# Mutating a minibinder against a PPC domain-containing protein

The binder, an 80-residue helical miniprotein, covered a surface of a PPC domain-containing protein made of several strands, neighboring loops and the side of a helix. Hydrophobic side chains and exposed backbone lay there among lysines and acidic residues. All structures and changes in binding were computed, not measured.

Target sequence: MVTGMFSLGRTYLFRVPEGEELLTYIKNFCKKEGIETAIINGIGTLKNPKIGYFLEEKKEYKVIPLKGSYELISLIGNVSLKDGEPFVHAHVSLGNEEGIVFGGHLVEGEVFVAEIFLQELKGEKIERKPTKYGLALWEELKL

Starting binder sequence: MSAKDYTEAELDALVRRLLRLLDNMGISNEGFDRMVASDGKDPDVRGLFRAIEAANPPLQDPDLRREVFRRAQAIIRARQ

Computed backbone of the complex, before any changes:
Amino acid sequence: MVTGMFSLGRTYLFRVPEGEELLTYIKNFCKKEGIETAIINGIGTLKNPKIGYFLEEKKEYKVIPLKGSYELISLIGNVSLKDGEPFVHAHVSLGNEEGIVFGGHLVEGEVFVAEIFLQELKGEKIERKPTKYGLALWEELKL
Amino acid sequence: MSAKDYTEAELDALVRRLLRLLDNMGISNEGFDRMVASDGKDPDVRGLFRAIEAANPPLQDPDLRREVFRRAQAIIRARQ
């Protein structure tokens, strides 16, 4: 057993307004709708995104700012609970005007356009727990 | 640079940006508390602490960072 077993809940397809911070908007949407667990994907265009990369050898987290406009070729992620609130964990592929792709953990991004698919999952809650390195990770669930 | 050199509105904006960054990076409230208590010197959380500073350059000033961190921590604790 890894985490849990779920059935499908509510399904949403929505557009994030221009100017919003993408992760914050999705988090607030989940809070308003009472969504605690979900899978998400999306496409669009982000301005000045920041992505993260974990440097295993140094046990450090690098944040990389990408100035300018980028195609959000893919957003793949999930929603779970962190400290009692929805937490959006998303990885992205971001294309520049030359078609070069940068990818990583999305830290922030201003929306020009973003179209998000969100599938609520119904089952036992997934709660992220503190770790000694300061990140919150999923705890193993019993089925 | 001292927090006294910033208006309350400017400090509030820095605090909101920090809170958003902590949330978006998946940093636990306990992990952030450890960063505050150790002034970033706890080796277990130091990597994330440095990532926050890199992602929010004004907080590379230690005096401003300590004030902003303290304010963010107070907000987090009030929510609990």

Each trial mutated the current lead, initially the starting binder.

## Trial 1. A51R+A55S

In binder helix 3, Ala51 rested against target Tyr61, while Ala55 touched target Val63 and hydrogen-bonded through its backbone to target Lys50. The variant's predicted affinity was far lower than the starting binder's. It could not be placed reliably on the target. Arginine may have been too large for this close approach, but neither mutation was tested alone.

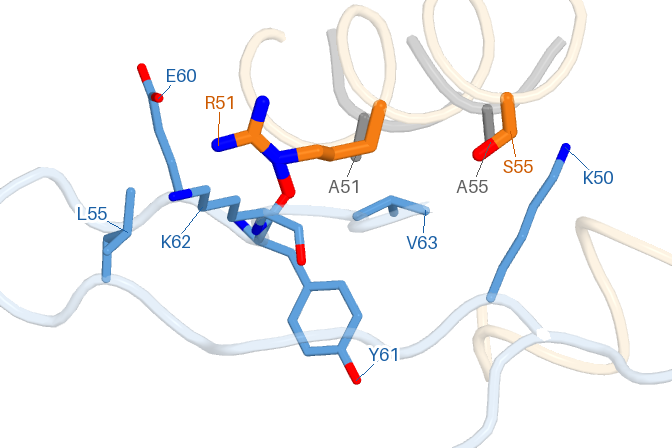
A51R+A55S near target Lys50, Tyr61 and Val63, with old side chains gray, new ones orange and target residues blue. The close-ups each come from a single predicted structure, whose polar contacts are dashed; the discussion ignores those that don't recur across predictions.

## Trial 2. E30G

Glu30, in binder helix 2, lay against target Pro130. Swapping in glycine gave a weaker predicted binder. Gly30 made no lasting contact, and new interactions elsewhere, including a salt bridge from binder Arg17 to target Glu108, did not compensate. Glycine probably left the proline uncovered and may have destabilized the helix.

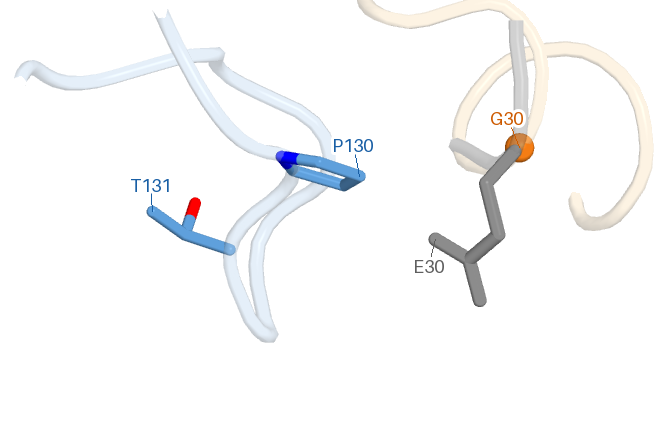
E30G beside target Pro130 and Thr131.

## Trial 3. A51S

Binder Ala51 met target Tyr61 with only a methyl group. With A51S, the modelled hold tightened, and this variant became the current lead. Ser51 kept that contact and added a hydrogen bond to the tyrosine's backbone. Binder Met-free helix 3 also gained a backbone hydrogen bond from Leu48 to target Lys59 and a contact from Ala54 to target Val63. A small hydroxyl apparently helped seat the helix without crowding it.

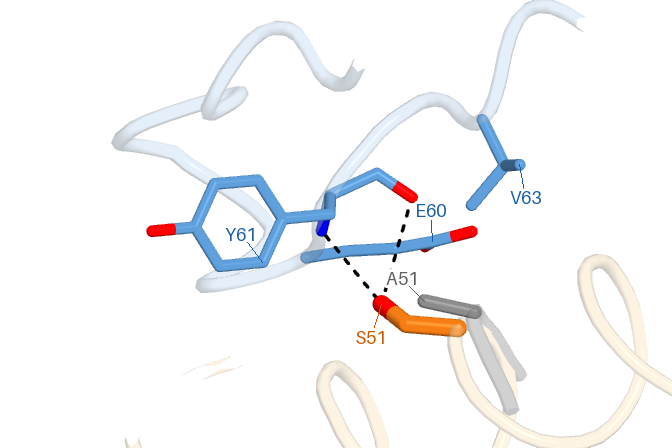
A51S beside target Glu60, Tyr61 and Val63.

## Trial 4. L22E+R79T

Binder Leu22 (helix 1) and Arg79 (helix 4) only grazed target Lys82 and Glu85, respectively. Predicted affinity was similar to that of the current lead, which was retained. Neither new residue kept a contact, suggesting that both positions were peripheral.

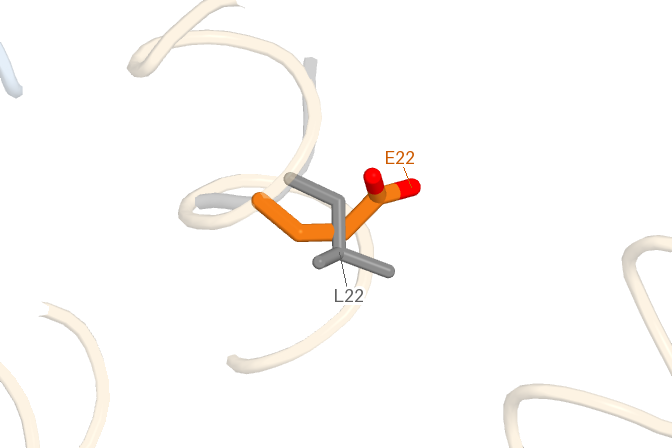
L22E, with no target residue close enough to be drawn.

## Trial 5. S51F

Binder Ser51 touched target Tyr61 and hydrogen-bonded to its backbone. Phenylalanine here made a much weaker binder in the prediction. The ring reached target Tyr61, Val63 and Val107, but the hydrogen bond vanished, as did polar links from binder Asp23 to target Lys82 and binder Asn24 to target His105. Its bulk probably displaced helix 1.

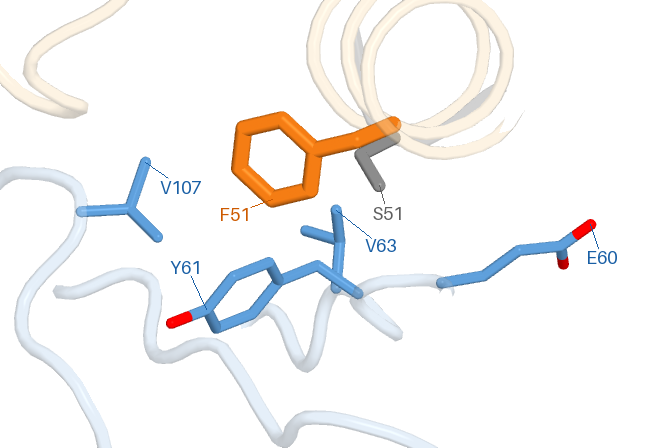
S51F among target Tyr61, Val63 and Val107.

## Trial 6. N24Q

Asn24, in binder helix 1, touched target Leu23 and Val107 and hydrogen-bonded to target Glu21, His105 and the Val107 backbone. With N24Q, the computed hold loosened. Gln24 gained a hydrogen bond to target Thr24 but lost the one to the Val107 backbone. The extra methylene likely carried the amide past that partner.

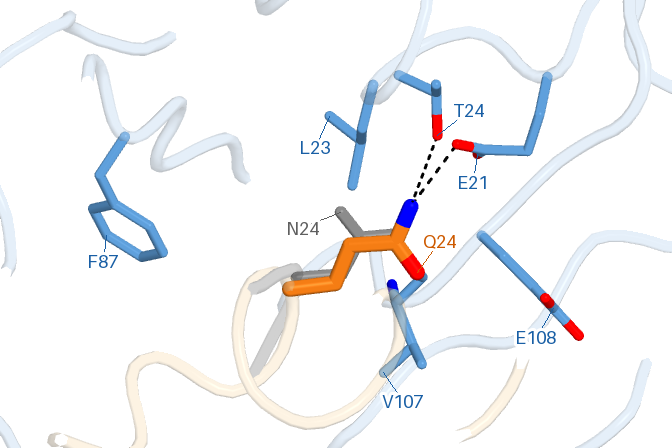
N24Q near target Glu21, Leu23, Thr24 and Val107.

## Trial 7. N24L+G26L

Binder Asn24 bonded to the target Val107 backbone, and Gly26, in the following loop, paired backbone to backbone with target Ala136. Predicted affinity fell far below the current lead's, and no dependable binding arrangement emerged. Leucine cannot form asparagine's side-chain hydrogen bonds and may also have crowded the loop; the two effects were not separated.

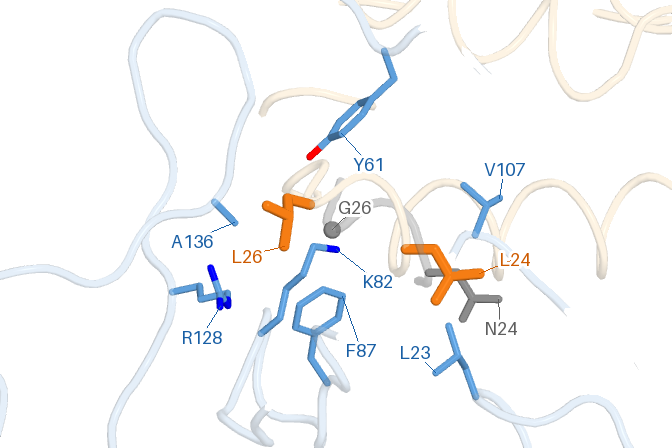
N24L+G26L near target Leu23, Phe87, Val107 and Ala136.

## Trial 8. N24F

The amide of binder Asn24 linked target Glu21 and the Val107 backbone. Swapping in phenylalanine left the binder weaker, as modelled. Phe24 touched target Gly52, Tyr61, Val63, His105 and Val107 but made neither link. As with glutamine, losing the bond to Val107 seemed to outweigh the new contacts.

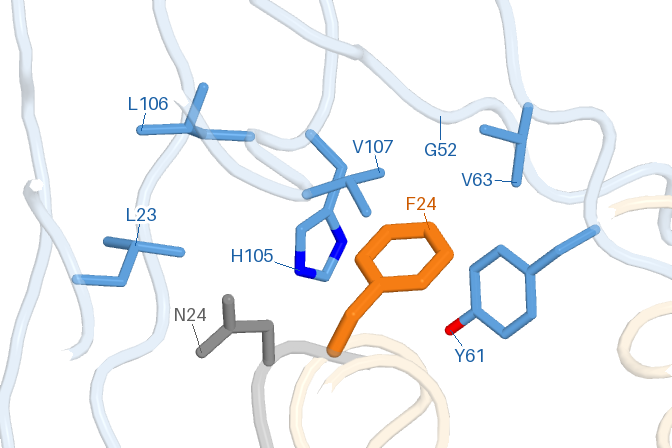
N24F among target Gly52, Tyr61, Val63, His105 and Val107.

## Trial 9. L21I+N24S

Binder Leu21 brushed target Val107 and Glu108, one helical turn from Asn24 and its bond to the Val107 backbone. With L21I+N24S, the predicted hold tightened, giving a new current lead. Ile21 remained marginal. Ser24 gave up target Glu21 and Leu23 but kept the bonds to His105 and Val107. A short polar residue plausibly suited this site, although Ile21 may have contributed.

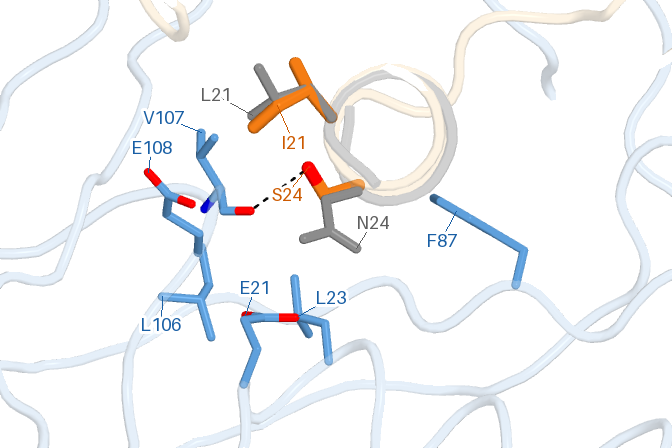
L21I+N24S near target Glu21, Leu23, Val107 and Glu108.

## Trial 10. D23E+I27F+A54I

Binder Asp23 formed salt bridges with target Lys27 and Lys82, the backbone of loop residue Ile27 bonded to that same Lys82, and Ala54 touched target Val63. The variant's computed affinity was far lower than the current lead's. The polar links survived and Phe27 reached target Leu135, but Ile54 made only glancing contact. Binder Leu48 lost target Lys59 and Tyr61, and binder Met25 lost target Val107. The added bulk may have lifted helix 3.

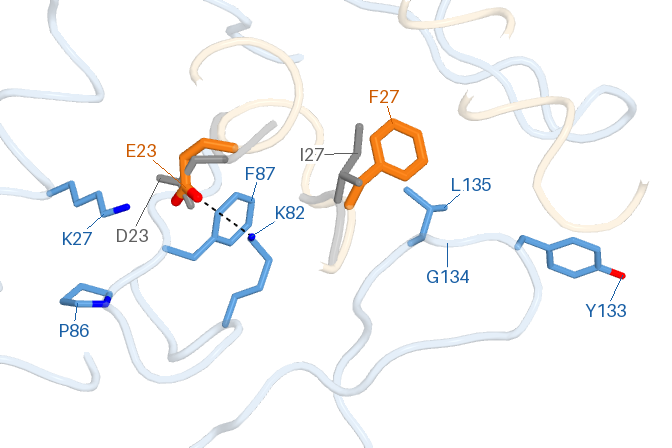
D23E+I27F near target Lys27, Lys82 and Leu135.

## Trial 11. I21Q+R34H+L48R

Binder Ile21 skimmed target Val107 and Glu108, and Arg34 bonded to the target Lys132 backbone. Leu48 nestled against target Tyr61, Gly134 and Leu135. These swaps produced a far weaker predicted binder, whose position on the target was uncertain. A charge in the hydrophobic niche of Leu48 was one possible cause among the three.

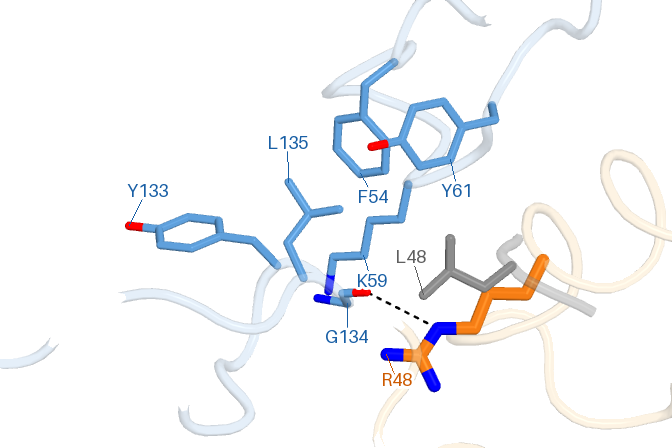
L48R near target Tyr61, Gly134 and Leu135.

## Trial 12. R20N+L48R

Binder Arg20 touched target Glu21 and formed a salt bridge with Glu108; binder Leu48 leaned on target Tyr61. With R20N+L48R, the modelled hold loosened sharply. Asn20 merely brushed target Thr24. Arg48 bonded to the backbones of target Lys59 and Tyr133 but left Tyr61. Either the lost salt bridge or the lost hydrophobic contact could have been responsible.

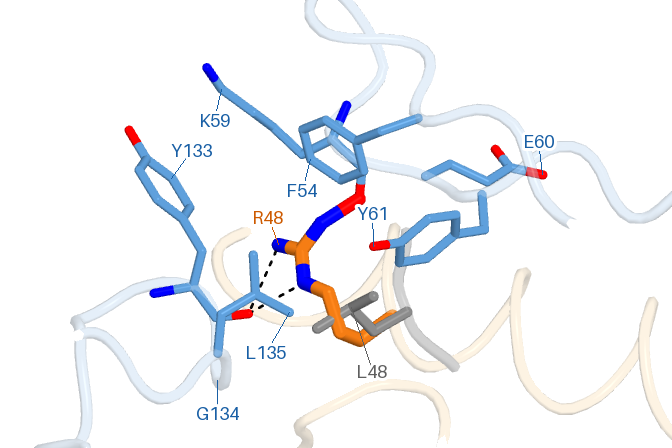
L48R near target Lys59, Tyr61, Tyr133 and Leu135.

## Trial 13. R20Q+M25S

In binder helix 1, Arg20 paired with target Glu108, and Met25 spanned target Tyr61 and Val107. Predicted affinity was far lower, and the complex could not be modelled with confidence. Glutamine lacks the charge and serine the hydrophobic reach, so two anchors may have failed together.

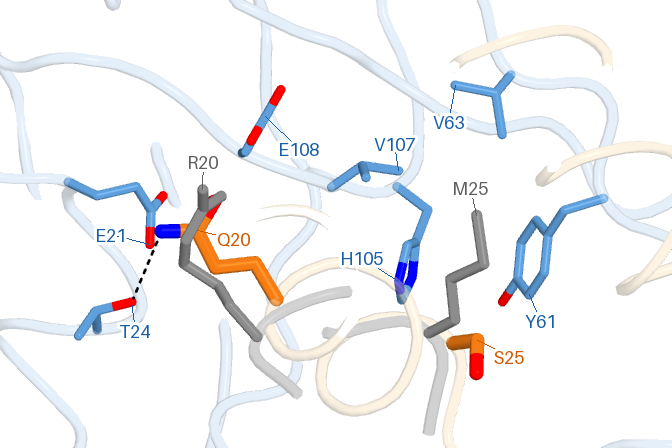
R20Q+M25S near target Glu21, Tyr61, Val107 and Glu108.

## Trial 14. S28D+A55L

Binder loop residue Ser28 touched target Pro130 and bonded to the Gly134 backbone through both its hydroxyl and its main chain. Binder Ala55 met target Lys50 and Val63. The two swaps were predicted to weaken the binder. Asp28 lost the hydroxyl's bond and approached the like-charged target Asp83. Leu55 reached target Val107 but lost the Lys50 bond, while binder Leu48 and Ser51 lost packing against target Tyr61. Repulsion and crowding were both plausible.

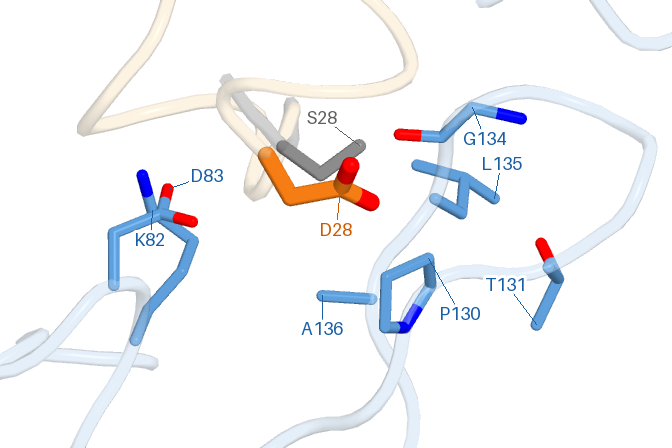
S28D near target Asp83, Pro130 and Gly134.

## Trial 15. L18A+E30Q+R79N

Binder Leu18 had no regular target contact, Glu30 covered target Pro130, and Arg79 grazed target Glu85. With all three mutations, the computed hold tightened, and the variant became the current lead. Gln30 still covered the proline, while Ala18 and Asn79 stayed clear of the target. The contacts did not explain the gain.

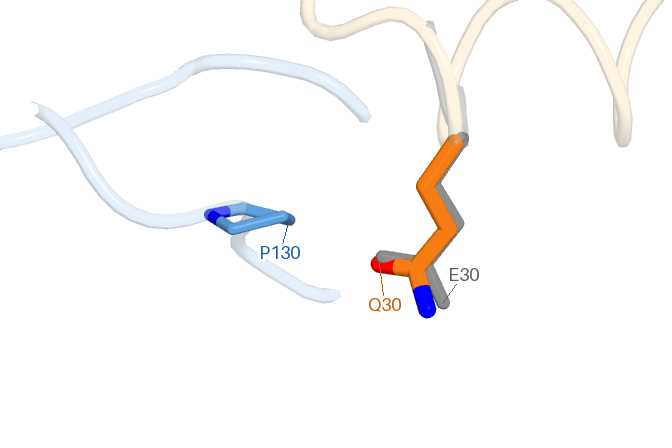
E30Q beside target Pro130.

## Trial 16. D23R+Q30S

Binder Asp23 bridged target Lys27 and Lys82, and Gln30 lay against target Pro130. The variant's predicted affinity was far lower than the current lead's. Arg23 lost both salt bridges and put a positive charge beside Lys27, while Ser30 hardly reached the proline. Charge reversal probably hurt, and the shorter residue 30 echoed E30G.

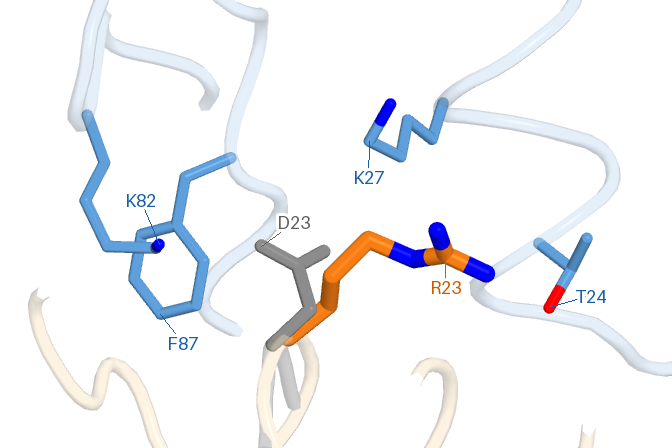
D23R near target Lys27 and Lys82.

## Trial 17. L48M+N56L

Binder Leu48 touched target Tyr61, Gly134 and Leu135 and paired with the Lys59 backbone; loop residue Asn56 had no stable target contact. These swaps gave a stronger predicted binder, which became the current lead. Met48 kept all but the Gly134 contact, and Leu56 gained none. Flexible methionine may have fitted better, but the contacts did not establish which mutation helped.

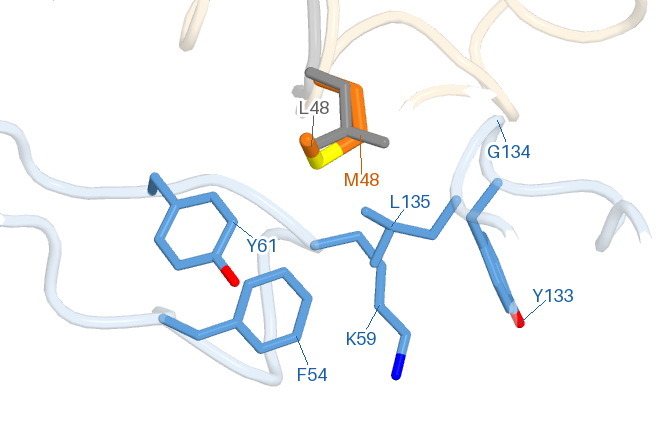
L48M near target Lys59, Tyr61 and Leu135.

## Trial 18. S24N+M25F+M48P

Binder Ser24 bonded to target His105 and Val107, Met25 spanned target Tyr61 and Val107, and Met48 engaged target Lys59, Tyr61 and Leu135. With these mutations, the modelled hold loosened. Asn24 kept both bonds and Phe25 both contacts, but Pro48 lost Tyr61 and the bond to the Lys59 backbone. Proline, which lacks a backbone NH, was the likeliest cause, though it was not tested alone.

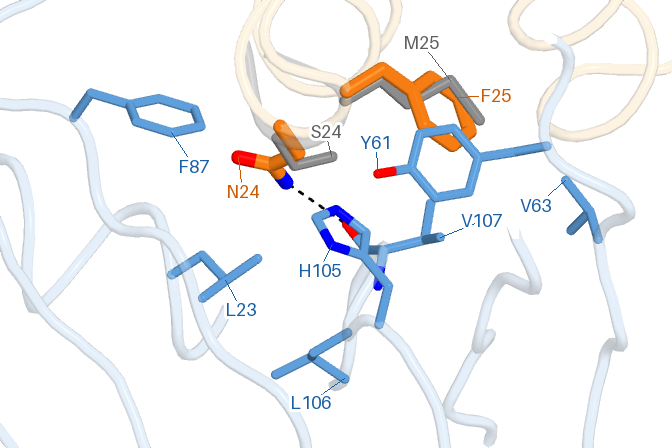
S24N+M25F near target Tyr61, His105 and Val107.

## Trial 19. D23L+G26E

Binder Asp23 paired with target Lys27 and Lys82, and Gly26 with the target Ala136 backbone. Predicted affinity was far lower than the current lead's. Leu23 lost both salt bridges. Glu26 kept the backbone bond and added hydrogen bonds to target Tyr61 and His89 and a salt bridge with Arg128. These gains may not have repaid the lost lysine pairings or the cost of burying a carboxylate.

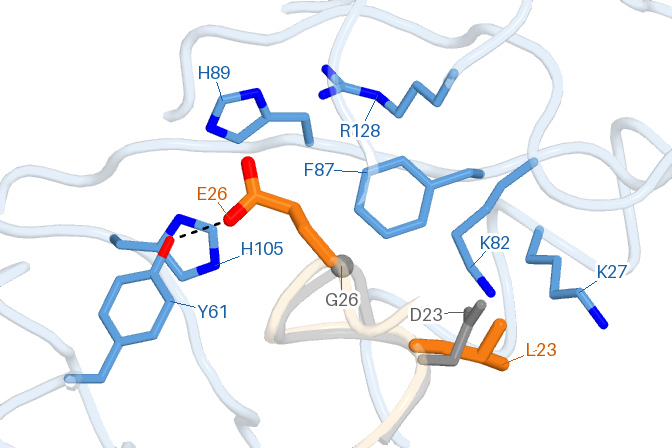
D23L+G26E near target Lys27, Tyr61, Lys82, His89 and Arg128.

## The final design

The best design came from trial 17 and carried L18A+L21I+N24S+E30Q+L48M+A51S+N56L+R79N. It was predicted to bind far better than the starting binder, with a confidently modelled interface.

Final binder sequence: MSAKDYTEAELDALVRRALRILDSMGISNQGFDRMVASDGKDPDVRGMFRSIEAALPPLQDPDLRREVFRRAQAIIRANQ

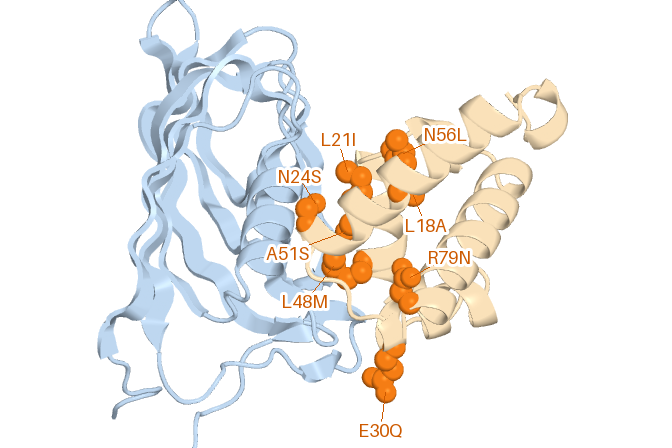
The final complex, with the target pale blue, the binder pale orange and side chains that differ from the start as orange spheres.

## What the predictions favor

The predictions favored small polar residues facing the target's exposed backbone: serine at binder position 51 for target Tyr61 and at position 24 for target Val107. Larger residues fared worse at both sites, even when they touched more of the target.

Evidence for the rest came mostly from combined mutations. It favored methionine at binder position 25 and methionine or leucine at 48, flanking target Tyr61, and aspartate at 23 between target Lys27 and Lys82. The better designs kept Arg20, and Gly26 and Ser28 in the loop that paired with target Ala136 and Gly134. Position 30 seemed to need glutamine or glutamate, long enough to cover target Pro130.

The changes to avoid, by these predictions, were bulk at binder positions 24, 26, 51, 54 and 55, arginine or proline at 48, loss of the negative charge at 23, and an acidic residue at 28 beside target Asp83.